Scientist: The target is TssJ, a type VI secretion system lipoprotein from Piscirickettsia salmonis: MHLNVSATDHLNPDINRHPSPVVMYLYTMKQRELFDLANFKSLTNPSKTLDDSLVKSYIFEIYPGQAKALSLPLTKTENYIGIFAAYRKLPSENWKKVIDISTHPSSVTLTIKLDSNTMHINQ

The starting binder is a nanobody: EVQLQASGGGFVQPGGSLRLSCAASGYTVSDRIVGWFRQAPGKEREFVSAIVGFPPVTTYYADSVKGRFTISRDNSKNTVYLQMNSLRAEDTATYYCAPVIIITDGDTRAEVDYWGQGTQVTVSS

This is the structural model for those sequences.
């Protein structure tokens, strides 16, 4: 699987409107239900919160104006990808996303675009 | 491109202590993901410790340093520290800090896109 992330120059502004990096969390999972129900705080402890559903976790930073490409090896037990970004001003809704990868034929490419306070994902 | 600079290395006797610092010019490290690595002569670089500074703060350690090393941050000084206690000869290495991708798949490891300069730690009688 290939992940392409790009970020605005005005990413994750602080109280003085200065752009700052954002921490990204990406989890590969057998099932999505525990991720769907979880709040932000509990998802920063994924082993406890996602229990046996969690297969792999990736935690990384994206800097203002950065483009980053990652190759994520997948196994046949990984059916879902949960993604969220730790924005300083986290939205009340749509702060996390789940992608169903259970039927991908060979390789999946996800494109993530990070605006100032929101994340957009395209397949 | 952002570089992190490791400092605070030196000569220390076995059983001694040393504190390393990791800082960057022109960018904040205190809320970031920072990893420490080391490389002894003739060996590959190995993971030592990492911190995810965004609350709740999470820390990671290699088995070889658990209980002896402590990673921490000081937001007021924009610095990540590695406190090394009970030092042994096998801790002799060049120590590097870098922004990392933390990967957990049963075991915890870290990947680095870019390396800065390291700081030498020598543990010798």

Where do they meet?

Colleague: Mainly along the target strand from K56 to E61, where the binder's CDR1 and CDR3 loops make backbone hydrogen bonds. CDR2 rests against target F40, T44 and A86. Numbering is sequential along each chain, with no antibody scheme. All structures and binding effects here are computed, not measured.

Scientist: Does changing I to R at position 101 and T to Q at 104, both in CDR3, favour binding or disfavour it?

Colleague: It strongly disfavours predicted binding. In the baseline, I101 lies against target F60, and T104 pairs its backbone with target S57. The variant has no reliable pose. A charge beside the aromatic ring may be costly, but either change could be responsible.

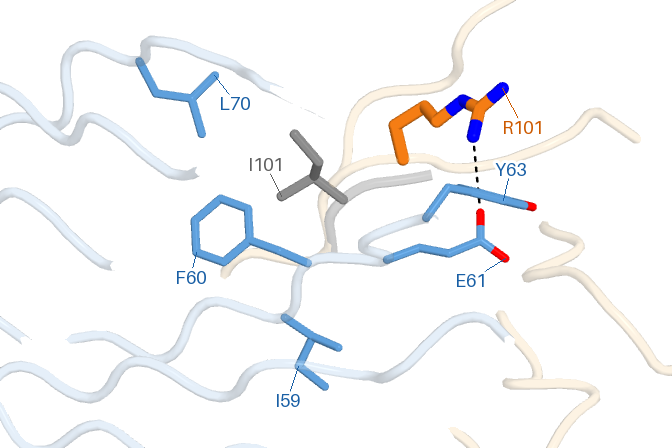
I to R at position 101 near target F60 and L70, with the old side chain gray, the new one orange and target residues blue. Each close-up shows one of several predicted models, with close polar atoms joined by dashes; the text follows the consensus of the predictions, so the two can differ.

Scientist: Does Y to W at position 27 in CDR1, with I to T at 102 in CDR3, weaken the interaction?

Colleague: Yes, the modelled interaction weakens greatly. Y27 only grazes target Y63, while I102 shares a backbone hydrogen bond with target I59. Threonine could in principle keep that bond, and without a dependable pose the cause stays open.

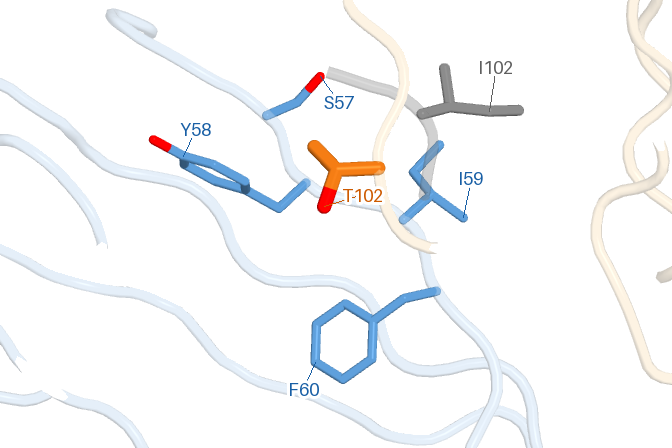
I to T at position 102, overlaid on the baseline pose beside target S57 to F60.

Scientist: Would R to H at position 32 in CDR1 strengthen the binder's grip?

Colleague: No, it is predicted to weaken it. R32 forms a salt bridge with target E61. Histidine makes a hydrogen bond instead and also touches target P21 and Y63. Those contacts apparently fail to repay the lost charge pairing.

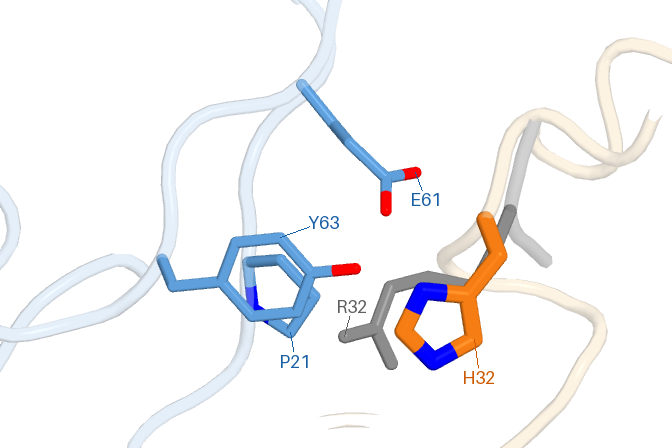
R to H at position 32, with target P21, E61 and Y63.

Scientist: Is it true that T to N at position 58 in CDR2 would leave binding unaffected?

Colleague: No, predicted binding rises, and this becomes the baseline. T58 has no lasting target contact, and asparagine merely brushes target T44. Elsewhere, binder Y27 settles against target S20, Y63 and P64, while R32 and I33 lose packing against target E61. The benefit may be indirect, since the local contact explains little.

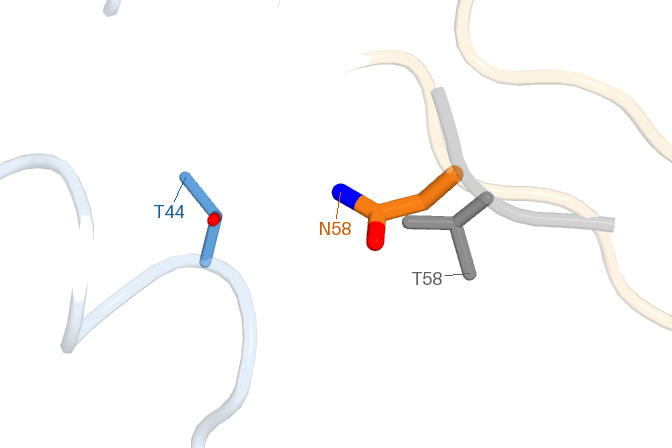
T to N at position 58, beside target T44.

Scientist: Would I to L at position 101 bind more weakly than that baseline, or more strongly?

Colleague: More weakly, the prediction says. Leucine leaves target F60 for K68 and L70, and the pose shifts, with binder Y27 losing target S20, P21 and Y63. Both side chains are hydrophobic and equal in size, so isoleucine's branching close to the backbone probably matters.

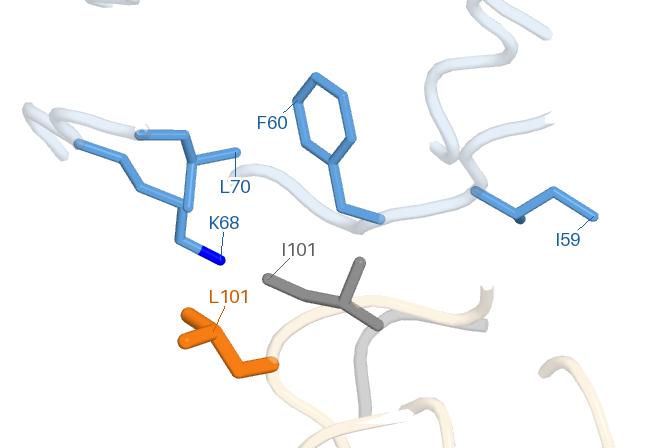
I to L at position 101, with target F60, K68 and L70.

Scientist: Is binding favoured or disfavoured by R to T at position 32 with I to F at 103 in CDR3?

Colleague: Heavily disfavoured, as modelled. Threonine reaches only target P21, giving up arginine's salt bridge to E61 and hydrogen bond to Y63. Phenylalanine lies against target Y58, as isoleucine does. The lost polar contacts are a plausible cost, though the added bulk could contribute.

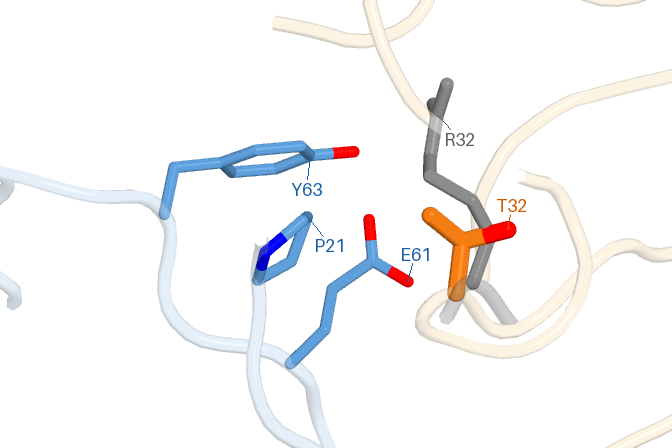
R to T at position 32, with target P21, E61 and Y63.

Scientist: Does Y to W at position 27 with D to E at 31, both in CDR1, weaken the interaction?

Colleague: Yes, by a wide predicted margin. Yet tryptophan keeps tyrosine's partners and adds target P19, and glutamate keeps the salt bridge to target R88, though it leaves P21. Binder V52 and F54 lose target V23 and R88, respectively. The larger residues may unsettle neighbouring packing, but the contacts hardly explain such a drop.

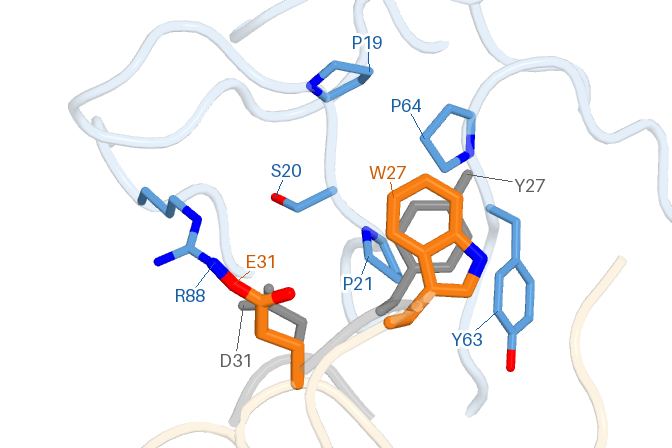
Y to W at position 27 and D to E at 31, with target P19, P21, Y63 and R88.

Scientist: Would I to Y at position 103 strengthen the grip?

Colleague: No, the computed grip is far weaker. Isoleucine sits against target Y58, whereas the variant cannot be placed with confidence. Together with the phenylalanine trial, this suggests an aromatic ring fits poorly here.

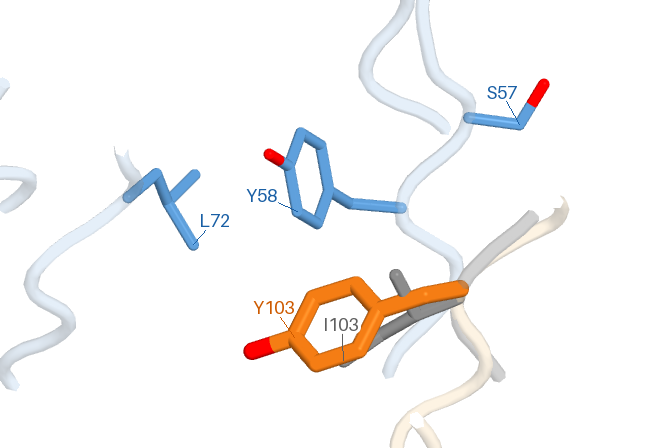
I to Y at position 103, with target S57, Y58 and L72.

Scientist: Would R to N at position 32, with D to I at 105 in CDR3, leave binding unaffected?

Colleague: No, binding is expected to drop sharply. In the baseline, R32 engages target E61 and Y63, and D105 touches target K56. No trustworthy pose emerges for the variant. Each change removes a charge near an opposite one, which may account for the loss.

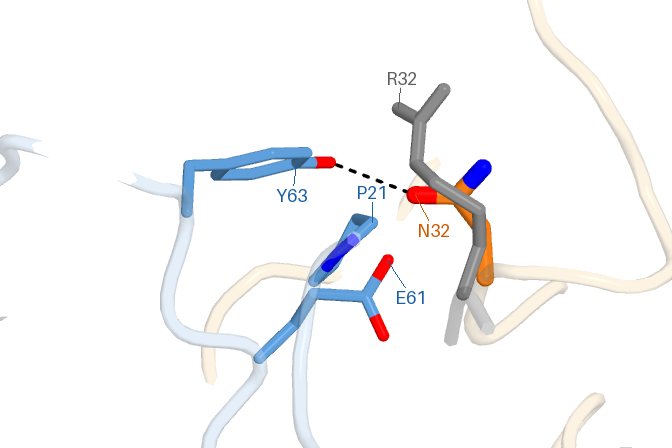
R to N at position 32, with target P21, E61 and Y63.

Scientist: Would F to S at position 54 in CDR2, with T to P at 104, make binding weaker or stronger?

Colleague: Stronger, by prediction, and both changes join the baseline. The small serine touches target V23 in place of phenylalanine's F40, A86 and R88. Proline, which has no backbone NH, rests against target S57 without threonine's hydrogen bond. Binder N58 gains a hydrogen bond to the backbone of target T44, and I101 and I102 gain packing against target L70 and I59, while D105 leaves target K56. Less bulk may let CDR2 settle, and proline may stiffen CDR3, but this trial cannot divide the credit.

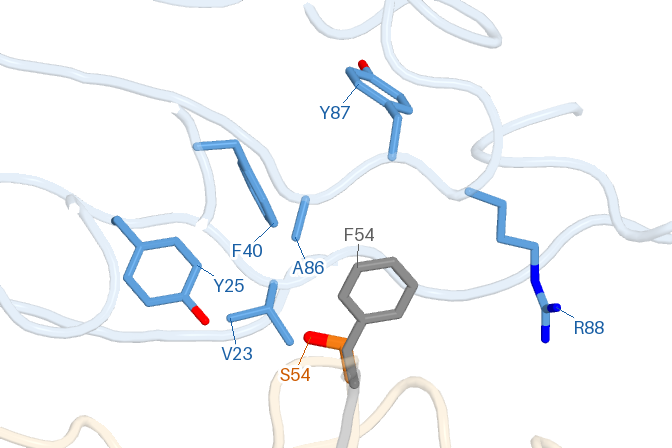
F to S at position 54, with target V23, F40, A86 and R88.

Scientist: Does R to H at position 32, with P to G at 56 in CDR2, favour binding or disfavour it?

Colleague: It greatly disfavours modelled binding. Arginine's hydrogen bond to target Y63 gives way to one from histidine to E61. Glycine loses proline's contact with target T44 and probably loosens the loop. Histidine alone is unfavourable in the starting design, so both changes may contribute.

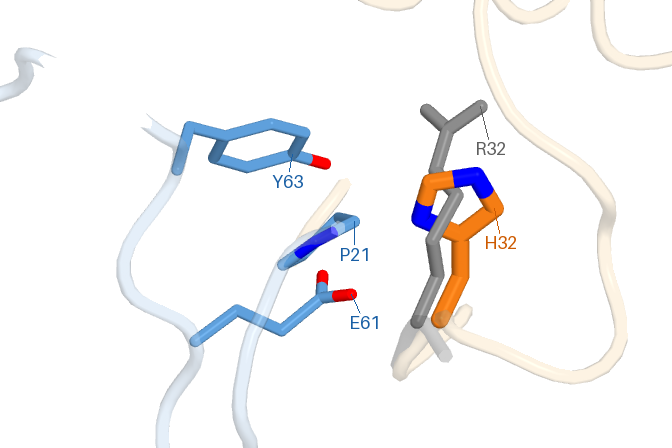
R to H at position 32, with target P21, E61 and Y63.

Scientist: Does changing I to V at both position 33 in CDR1 and position 103 weaken the interaction?

Colleague: No, the predicted interaction tightens, and both are carried forward. V33 keeps target V23, F60 and the backbone hydrogen bond to E61, while trading packing against I59 for E61. Its neighbour R32 also regains packing there. V103 keeps target K56 and Y58. Trimming a carbon may let CDR1 sit closer to the strand, though this trial alone cannot separate the two.

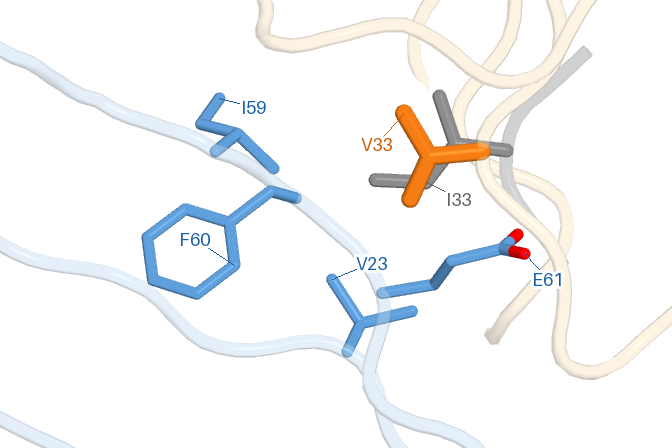
I to V at position 33, with target V23, I59, F60 and E61.

Scientist: Would S to W at position 54, with P to H at 99 in CDR3, strengthen the grip?

Colleague: No, the expected grip is much weaker. S54 skims target V23, Y25 and A86, and P99 just reaches target E61. The variant has no convincing pose. Light contact need not mean spare room, so crowding is possible, as is an altered loop shape without proline.

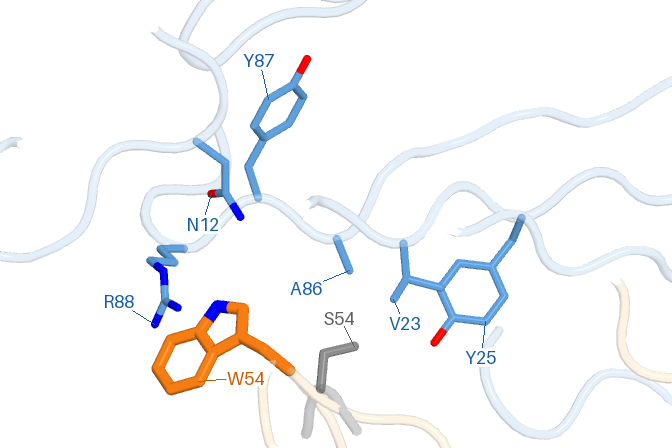
S to W at position 54, with target V23, Y25 and A86.

Scientist: Is binding unaffected by R to G at position 109 and E to D at 111, both in CDR3?

Colleague: No, computed binding falls steeply. R109 has only glancing contact with target S71 and L72, while E111 lies along target K68 and forms a salt bridge. Aspartate may be too short, or glycine too flexible, but the variant's pose is too uncertain to tell.

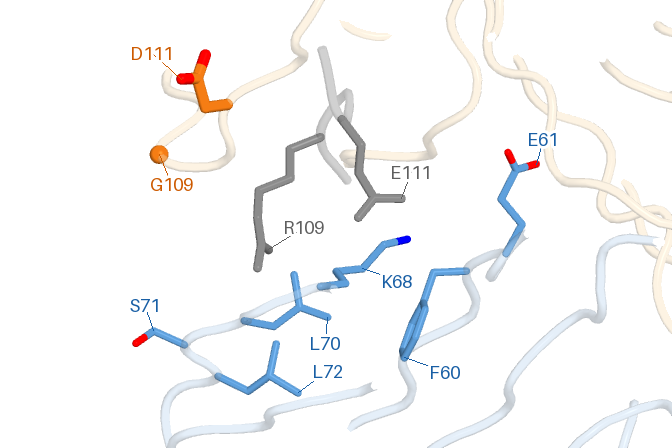
R to G at position 109 and E to D at 111, overlaid on the baseline pose with target K68, S71 and L72.

Scientist: Would Y to R at position 27 with V to I at 33 bind more weakly or more strongly?

Colleague: Far more weakly, as predicted. Tyrosine's ring lies against target P21, Y63 and P64, a surface well suited to an aromatic. Arginine finds no stable partner, and binder D31 loses both target P21 and its salt bridge to R88. Isoleucine keeps valine's contacts and adds target I59. The visible losses centre on positions 27 and 31, but isoleucine may also cost something.

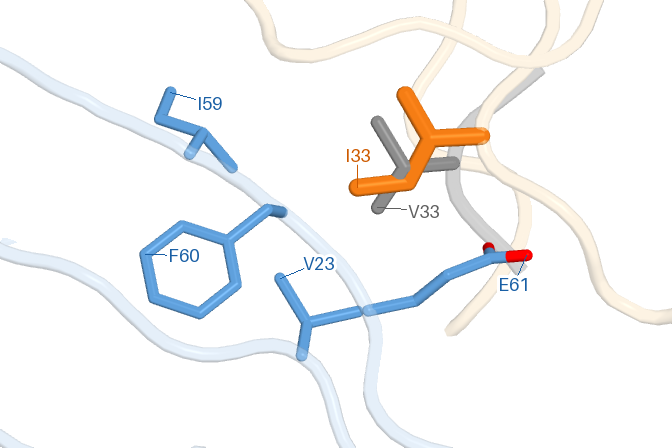
V to I at position 33, with target V23, I59, F60 and E61.

Scientist: Does V to I at position 103 alone favour binding or disfavour it?

Colleague: Neither, it seems: predicted binding is about equal, and the baseline keeps valine. Both residues touch target K56 and Y58. This suggests that the gain from the paired valines comes mainly from position 33.

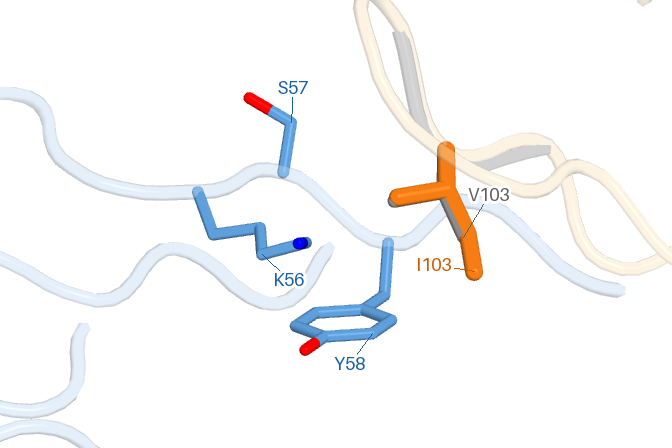
V to I at position 103, with target K56, S57 and Y58.

Scientist: Which design is best overall?

Colleague: The one with V33, S54, N58, V103 and P104. It has a confidently modelled interface and is predicted to bind far better than the start: EVQLQASGGGFVQPGGSLRLSCAASGYTVSDRVVGWFRQAPGKEREFVSAIVGSPPVNTYYADSVKGRFTISRDNSKNTVYLQMNSLRAEDTATYYCAPVIIVPDGDTRAEVDYWGQGTQVTVSS

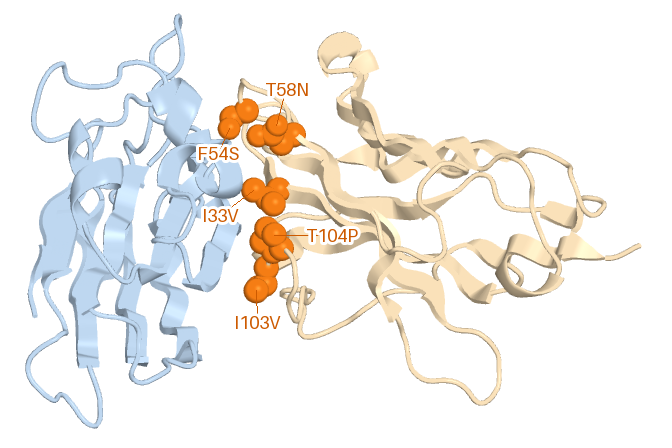
The final complex, with the target pale blue, the binder pale orange and side chains that differ from the start as orange spheres.

Scientist: What does this target want from a binder?

Colleague: The predictions favour compact, branched side chains along the target strand: valine at binder position 33 and isoleucine at 101 against F60, and either at 103 against Y58. Backbone hydrogen bonds from binder positions 33 and 102 secure that strand. Around it, binder D31, R32 and E111 pair with target R88, E61 and K68, and binder Y27 covers the patch around target Y63. Binder P56 and N58 meet target T44, and serine at 54 with proline at 104 is favoured as a pair.

They disfavour leucine at 101, histidine at 32 and tyrosine at 103. More tentatively, since the changes come in pairs, they argue against tryptophan at 27 or 54, arginine at 27 or 101, glycine at 56 or 109, and altering the length of the acidic side chains at 31 and 111.